Engineer: How does a binder satisfy a site where acidic side chains, costly to strip of water, lie beside hydrophobic ones? The target is a tail assembly chaperone from Roseobacteraceae, and the binder is a nanobody.

Target sequence: MDLNQLDMAEYAAAGAVLEVRHPATDEILMGDDKKPMTITLLGADSPAFKRAVQDIQAANQKRKNVSPAEQERNTVNALARATVGWSDNWTWDGQPFPYSPENCRRLYSERPWTRTQVDEFIADRANFFVKA

Starting nanobody: EVQLVESGGGLVQAGGSLRLSCAASGFSVDERRMYWYRQAPGKEREWVAAIGFLGATDYADSVKGRFTISRDNSKNTVYLQMNSLKPEDTAVYYCNVRVYRRHVPVENYWGQGTQVTVSS

Co-folded model of the target and the binder:
Amino acid sequence: MDLNQLDMAEYAAAGAVLEVRHPATDEILMGDDKKPMTITLLGADSPAFKRAVQDIQAANQKRKNVSPAEQERNTVNALARATVGWSDNWTWDGQPFPYSPENCRRLYSERPWTRTQVDEFIADRANFFVKA
Amino acid sequence: EVQLVESGGGLVQAGGSLRLSCAASGFSVDERRMYWYRQAPGKEREWVAAIGFLGATDYADSVKGRFTISRDNSKNTVYLQMNSLKPEDTAVYYCNVRVYRRHVPVENYWGQGTQVTVSS
């Protein structure tokens, strides 16, 4: 195995697609179009995500304690910086819910089970080694 | 191979404290979201606490303020500090990790569990 083939930062930066699952049944969620609801993510080894973590660490160095609410905001922001889009079949309150940085932070804040799946997906390097 | 081994359970009086440990092998605890669950006799297994790979913690309402999840990456171990224990905390406590893979069912790995008994 040539180590040039194992640049995990390049694989993480190329991204991968998570098929979002129901938080109780683990079945893949389907939009009204009968297609999977998906989120496109960068891996934990990606430069963008590493920078997000570094920014959080730098901000925390100026503080004595990080509250639970602040830790939650930091997690949401870091995972949002690893998020590059989602499928166009998302709805919220009967309305289209398109990807944007603002909508991403809202989703991860108001539906924490979504960011739990994102967390678990981006941490696993195997999800990014397999080409899309 | 992923393995999880819980320890630290025992008998304790109400109001007491225990610290559970989950030693992990086959992966690094700082690279995965780690969970504690519990199962009381005759009840379904319920979620108790989680720690994400970024270190953020989350708790079930029934234990919030009394239990603390933490980890020691150098020992590859996750902890559950349980304070102000109540008889309703009596259960087998399980460590868990979940693996999301493309095109396969979600994989759950469980330890064997450790018994916690809280006497009144």
């Amino acid at each position: 195995m040539d180590l040039n083939q194992l640049d995990m930062a390049e694989y993480a930066a190329a991204g991968a697609v998570l098929e979002v699952r129901h938080p109780a049944t683990d079945e893949i969620l389907m939009g009204d179009d009968k297609k999977p609801m998906t989120i496109t993510l960068l891996g934990a080894d990606s430069p963008a995500f590493k920078r997000a973590v570094q920014d959080i660490q730098a901000a925390n160095q100026k503080r004595k304690n990080v509250s639970p609410a602040e830790q939650e905001r930091n997690t949401v922001n870091a995972l949002a910086r690893a998020t590059v889009g989602w499928s166009d079949n998302w709805t919220w309150d009967g309305q289209p819910f398109p990807y944007s940085p603002e909508n991403c932070r809202r989703l991860y804040s108001e539906r924490p089970w979504t960011r739990t799946q994102v967390d678990e997906f981006i941490a696993d390097r195997a999800n990014f080694f397999v080409k899309a | 191979e992923v393995q999880l081994v819980e320890s630290g359970g025992g008998l304790v009086q109400a109001g007491g404290s225990l610290r559970l440990s989950c030693a992990a092998s086959g992966f690094s605890v700082d690279e995965r979201r780690m969970y504690w669950y519990r199962q009381a006799p005759g009840k379904e297994r319920e979620w108790v606490a989680a720690i994400g790979f970024l270190g953020a913690t989350d708790y079930a309402d029934s234990v919030k303020g009394r239990f603390t999840i933490s980890r020691d990456n150098s020992k590859n171990t996750v902890y559950l500090q349980m304070n102000s224990l109540k008889p309703e905390d009596t259960a087998v406590y399980y460590c868990n990790v979940r693996v999301y893979r493309r095109h396969v069912p979600v994989e759950n790995y469980w330890g064997q569990g450790t018994q916690v008994t809280v006497s009144s």

Analyst: The structures and binding outcomes here are all predictions, with no measurements behind them. Numbering runs sequentially along each chain, not by an antibody scheme.

Engineer: In the binder's CDR3 loop, Tyr100 rests against the target's Arg21, Gln117 and Glu120, with a backbone hydrogen bond to Asn127. Does Tyr100→Leu favour or disfavour complex formation?

Analyst: It is predicted to favour it strongly, so this candidate becomes the current lead. Leu100 keeps the backbone bond and touches target Leu18 and Gln117. Binder Arg98 gains a salt bridge to target Glu120, and binder Arg101 settles against target Asp124. Removing the ring may give Arg98 room to reach its new partner.

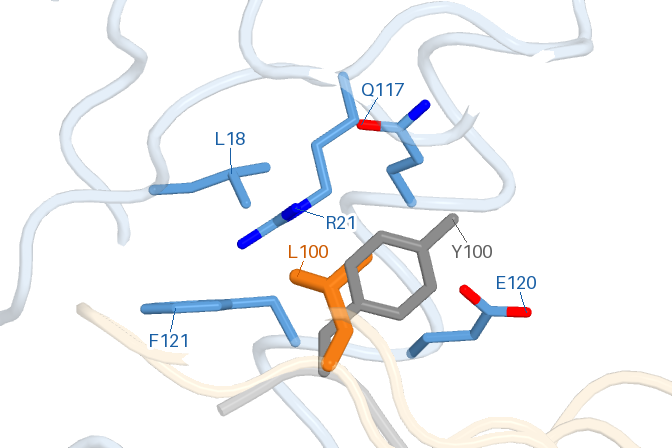
Tyr100→Leu, with the old side chain in gray, the new in orange, and target Leu18, Arg21, Gln117, Glu120 and Phe121 in blue. Dashes in these pictures mark polar contacts in a single prediction; the text follows the consensus of the predictions, so the two can differ.

Engineer: Arg33 in CDR1 contacts target Thr116, Asp119 and Glu120, while Val106 in CDR3 contacts target Arg21 and Asp26. How does Arg33→Ala with Val106→Ala stack up against the current lead?

Analyst: Far behind on predicted binding, with no reliable placement on the target. Trimming both side chains to methyl groups probably removes useful packing, though their effects cannot be separated.

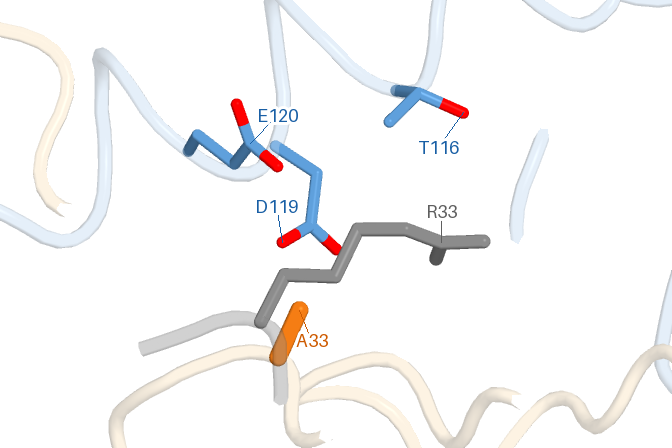
Arg33→Ala beside target Thr116, Asp119 and Glu120.

Engineer: Phe53 in CDR2 meets target Ala44, Phe49, Asp119, Ile122 and Ala123. Val104 in CDR3 has a backbone hydrogen bond to target Arg21. Is Phe53→Leu with Val104→Glu an upgrade or a downgrade?

Analyst: A predicted upgrade, and both replacements carry forward. Leu53 retains the target's Phe49, Ile122 and Ala123 and adds a backbone hydrogen bond to Asp119, which binder Arg33 stops touching. Glu104 keeps the Arg21 bond, and binder Arg102 gains a backbone bond to target Asn127. Leucine may let its loop sit closer, but neither replacement can be credited alone.

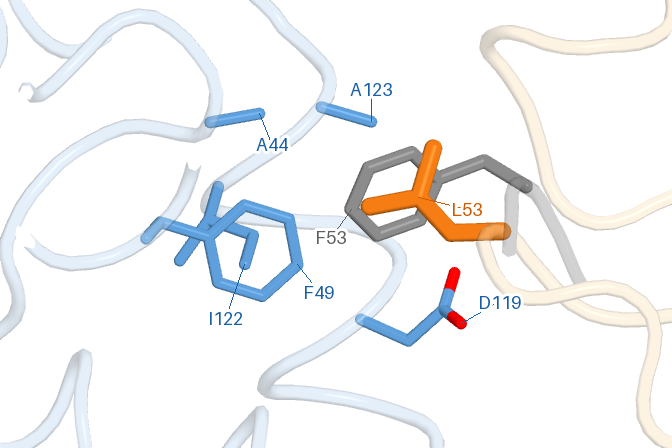
Phe53→Leu among target Ala44, Phe49, Asp119, Ile122 and Ala123.

Engineer: Tyr35 in CDR1 hydrogen-bonds to target Glu120, and Arg102 in CDR3 leans on target Phe121 besides bonding to Asn127. Is association favoured or disfavoured by Tyr35→Leu with Arg102→Leu?

Analyst: Disfavoured in the prediction, so the current lead stands. Leu35 has no lasting contact, and Leu102 touches target Glu19 instead. Binder Arg33 picks up target Asp119 and a salt bridge to Glu120, which binder Leu100 also reaches. Those gains apparently fail to repay the lost hydrogen bonds.

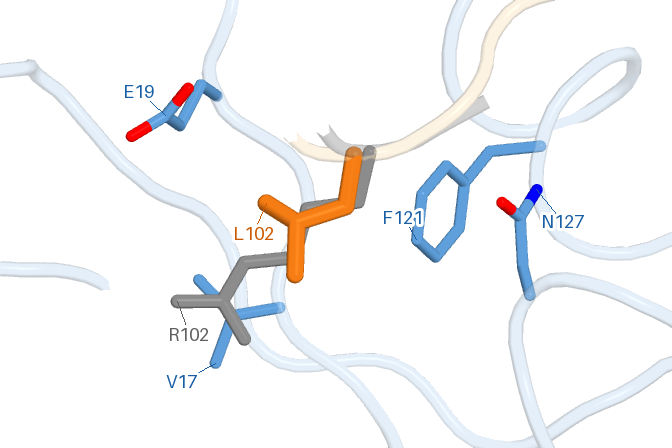
Arg102→Leu with target Val17, Glu19, Phe121 and Asn127.

Engineer: Leu54 in CDR2 nestles against target Phe49, Thr75 and Ala78. How does Leu54→Pro compare when paired with Arg102→Tyr, at the position touching target Phe121 and Asn127?

Analyst: Its computed binding falls far behind, and no dependable bound arrangement emerges. Proline could distort CDR2, and tyrosine removes a positive charge facing an acidic target. Either might be responsible.

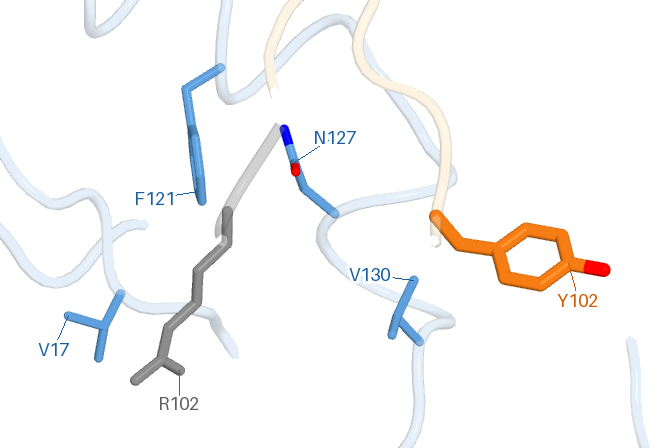
Arg102→Tyr laid onto the earlier design's pose, near target Val17, Phe121, Asn127 and Val130.

Engineer: Gly52 in CDR2 only grazes target Asp119. Is Gly52→Ala an upgrade or a downgrade together with Leu54→Tyr, at the target's Phe49, Thr75 and Ala78 patch?

Analyst: A large predicted downgrade. Ala52 still just brushes Asp119, while Tyr54 keeps Phe49 but trades Thr75 and Ala78 for target Val53. Binder Leu53 loses its backbone bond, binder Ala56 leaves target Gln71, and binder Arg33 exchanges target Thr116 for a salt bridge to Asp119. The added bulk plausibly displaces CDR2.

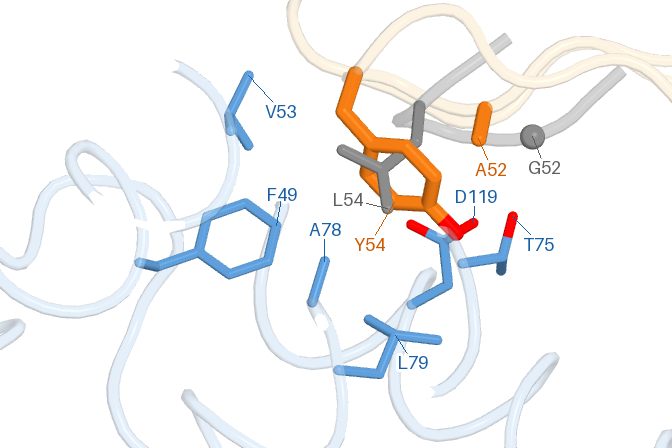
Leu54→Tyr and Gly52→Ala with target Phe49, Val53, Thr75, Ala78, Leu79 and Asp119.

Engineer: Binder Leu100 touches target Leu18 and Gln117 and bonds through its backbone to Asn127. Does Leu100→Trp favour or disfavour the complex?

Analyst: The complex is predicted to be heavily disfavoured, and its geometry is uncertain. Since leucine also outperforms tyrosine here, this spot seems ill suited to large aromatic rings.

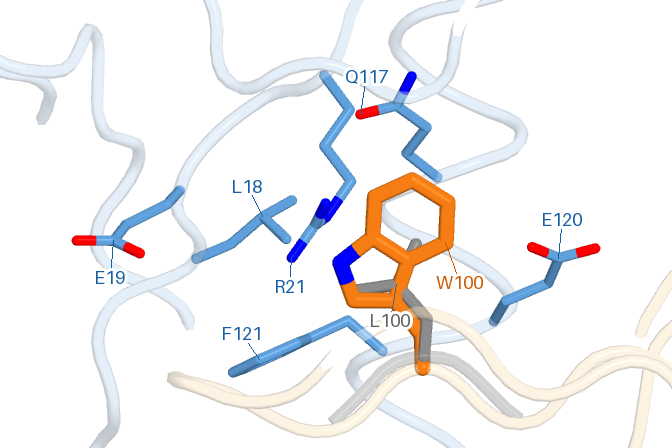
Leu100→Trp among target Leu18, Glu19, Arg21, Gln117, Glu120 and Phe121.

Engineer: Ala56 in CDR2 lies against target Gln71. Where does Ala56→Lys stand relative to the current lead?

Analyst: Roughly level in modelled binding, so alanine stays. Lysine keeps Gln71 and reaches target Glu72 and Thr75, but the cost of restraining a flexible side chain may cancel that gain.

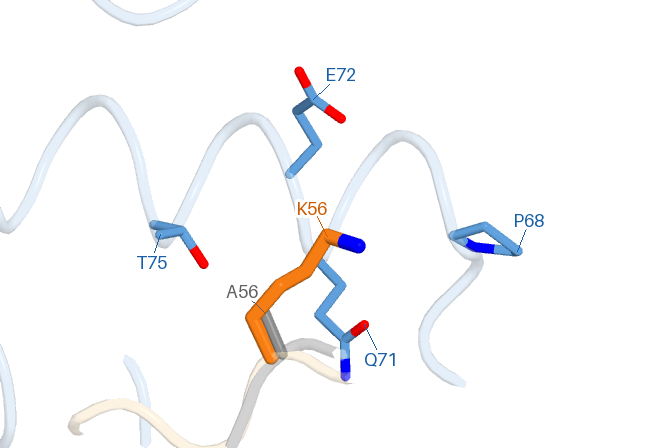
Ala56→Lys beside target Pro68, Gln71, Glu72 and Thr75.

Engineer: Arg101 in CDR3 contacts target Ala126 and forms a salt bridge with Asp124. Is Arg101→Glu a step up or down when combined with Tyr35→Val, which replaces a hydrogen-bond partner of target Glu120?

Analyst: A long step down in expected binding, without a trustworthy docked structure. Glutamate would probably repel Asp124, and valine has no hydroxyl to offer Glu120, so both could contribute.

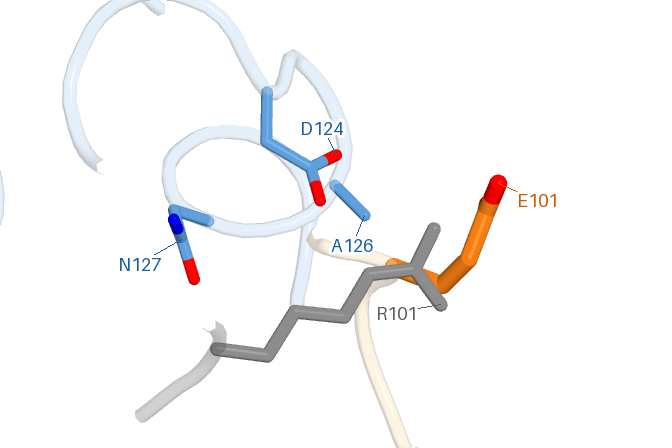
Arg101→Glu laid onto the earlier design's pose, near target Asp124, Ala126 and Asn127.

Engineer: Is complex formation favoured or disfavoured by Leu54→Glu alone, where the leucine meets target Phe49, Thr75 and Ala78?

Analyst: Strongly disfavoured, according to the prediction, and the binder finds no convincing position. Burying a carboxylate against this largely nonpolar patch would likely cost hydration with little in return.

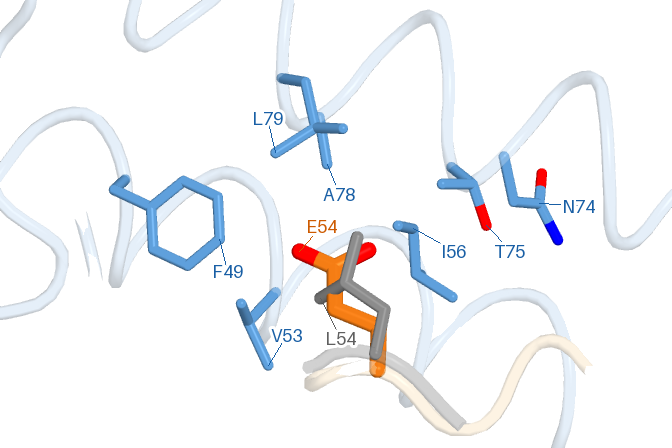
Leu54→Glu laid onto the earlier design's pose, with target residues including Phe49, Val53, Thr75, Ala78 and Leu79.

Engineer: Take that same leucine, plus binder Ala56 on target Gln71. How does Leu54→Val with Ala56→Leu measure up?

Analyst: Far behind the current lead in predicted binding. Val54 merely skims target Val53, Leu56 moves to target Thr75, and binder Thr57 gains a hydrogen bond to Gln71. Valine may be too short to fill leucine's place, although the larger residue at 56 could also shift the loop.

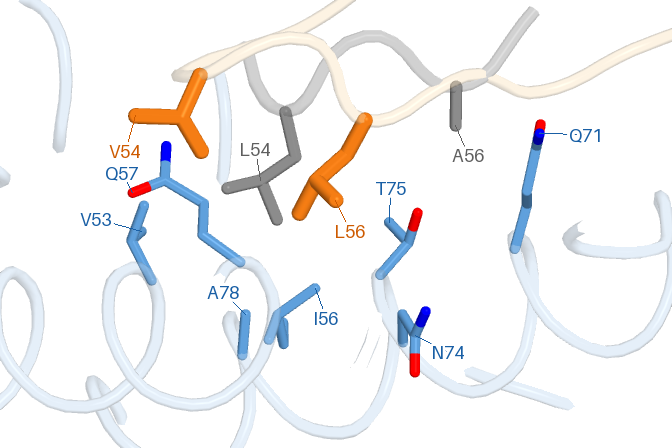
Leu54→Val and Ala56→Leu with target residues including Val53, Gln71, Thr75 and Ala78.

Engineer: Asp30 in CDR1 makes no consistent contact with the target. Is Asp30→Gly an upgrade or a downgrade?

Analyst: A computed upgrade, and it joins the current lead. Glycine has no stable partner either, so contacts do not explain the result. Less negative charge near an acidic target, or a freer loop backbone, might help.

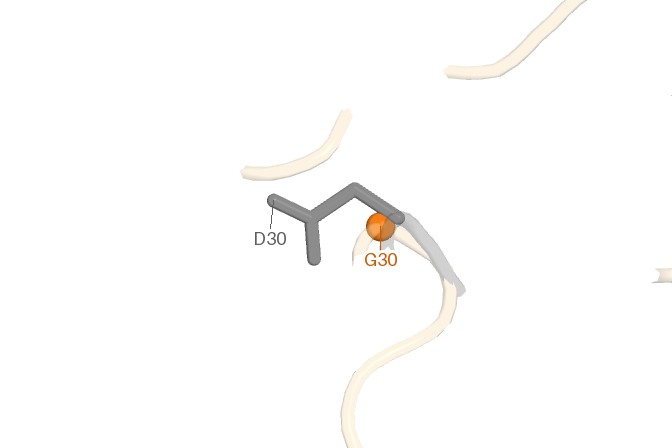
Asp30→Gly, with no target residue close enough to be drawn.

Engineer: Binder Arg33 now lies along target Thr116 and Glu120. Does Arg33→Thr favour or disfavour association?

Analyst: It sharply disfavours it in the prediction. Thr33 hydrogen-bonds to target Asp119 but gives up both earlier contacts. Arginine's reach and charge probably suit this acidic helix, consistent with the candidate that carries alanine here.

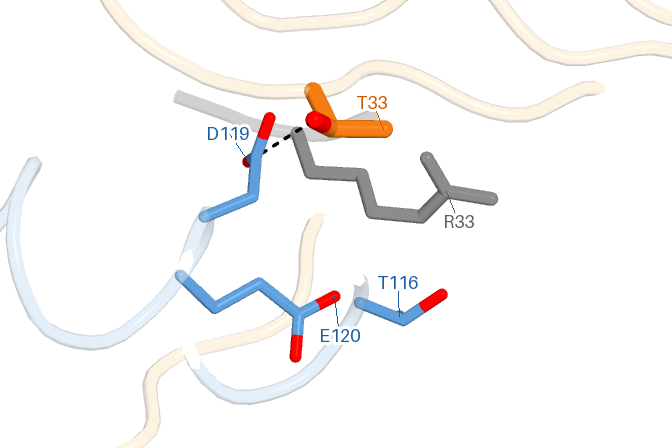
Arg33→Thr beside target Thr116, Asp119 and Glu120.

Engineer: Binder Arg101 still pairs with target Asp124 and touches Ala126. How does Arg101→Val stack up?

Analyst: Far behind on modelled binding. Valine makes only glancing contact with target Asp124 and Asn127. This replacement comes alone, so it points to arginine's salt bridge and packing as important, which also fits the glutamate candidate.

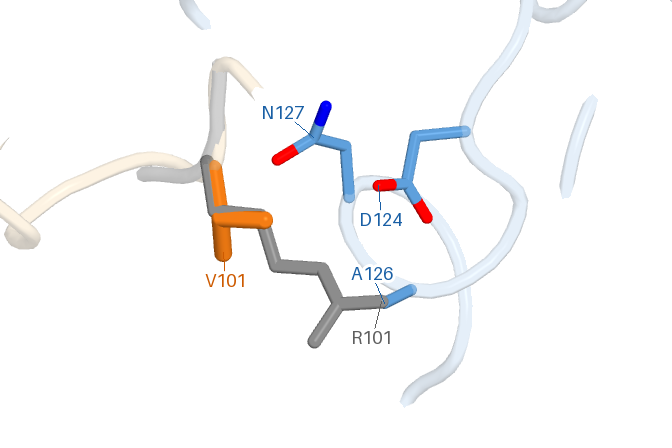
Arg101→Val beside target Asp124, Ala126 and Asn127.

Engineer: Arg98 in CDR3 forms salt bridges with target Asp26 and Glu120, and binder Arg102 hydrogen-bonds with target Asn127. Is Arg98→Phe with Arg102→Asp an upgrade or a downgrade?

Analyst: A steep predicted downgrade, leaving no credible binding geometry. Losing two positive charges and adding a negative one likely spoils the match to this acidic surface, though each replacement's share is unknown.

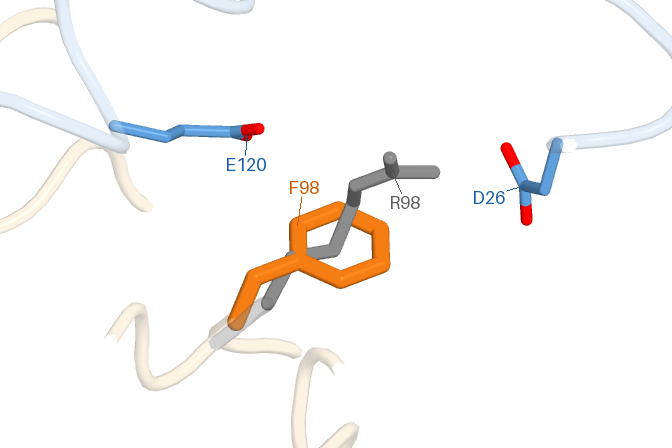
Arg98→Phe laid onto the earlier design's pose, near target Asp26 and Glu120.

Engineer: Which design comes out best overall?

Analyst: The one carrying Asp30→Gly, Phe53→Leu, Tyr100→Leu and Val104→Glu. Its predicted binding is far better than the starting nanobody's, and its interface is modelled with confidence.

Final sequence: EVQLVESGGGLVQAGGSLRLSCAASGFSVGERRMYWYRQAPGKEREWVAAIGLLGATDYADSVKGRFTISRDNSKNTVYLQMNSLKPEDTAVYYCNVRVLRRHEPVENYWGQGTQVTVSS

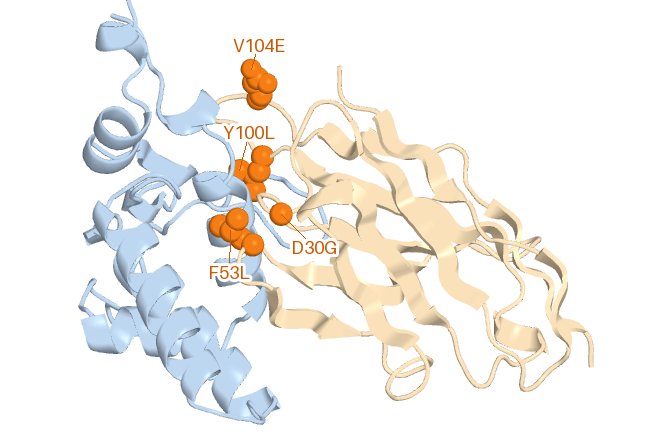
The whole final complex, with the target in pale blue, the binder in pale orange, and side chains that differ from the start as orange spheres.

Engineer: So what does this target want from a binder?

Analyst: The predictions favour long, positive side chains facing its acids: binder Arg33 at target Glu120, Arg98 at Asp26 and Glu120, and Arg101 at Asp124. Binder Tyr35 and Arg102 supply hydrogen bonds, though they, like Arg98, are only ever replaced in pairs.

For packing, they favour medium-sized aliphatic side chains: binder Leu53 on target Phe49, Ile122 and Ala123; binder Leu54 on target Phe49, Val53, Thr75, Ala78 and Leu79; and binder Leu100 on target Gln117 and Phe121. Away from the contacts, glycine is preferred to aspartate at binder position 30.

They argue against shortening the interface arginines or reversing their charge, against large aromatic rings at 100, and against an acid at 54, where every candidate lacking leucine fares much worse. Extra contacts alone, as with lysine at 56, need not improve predicted binding.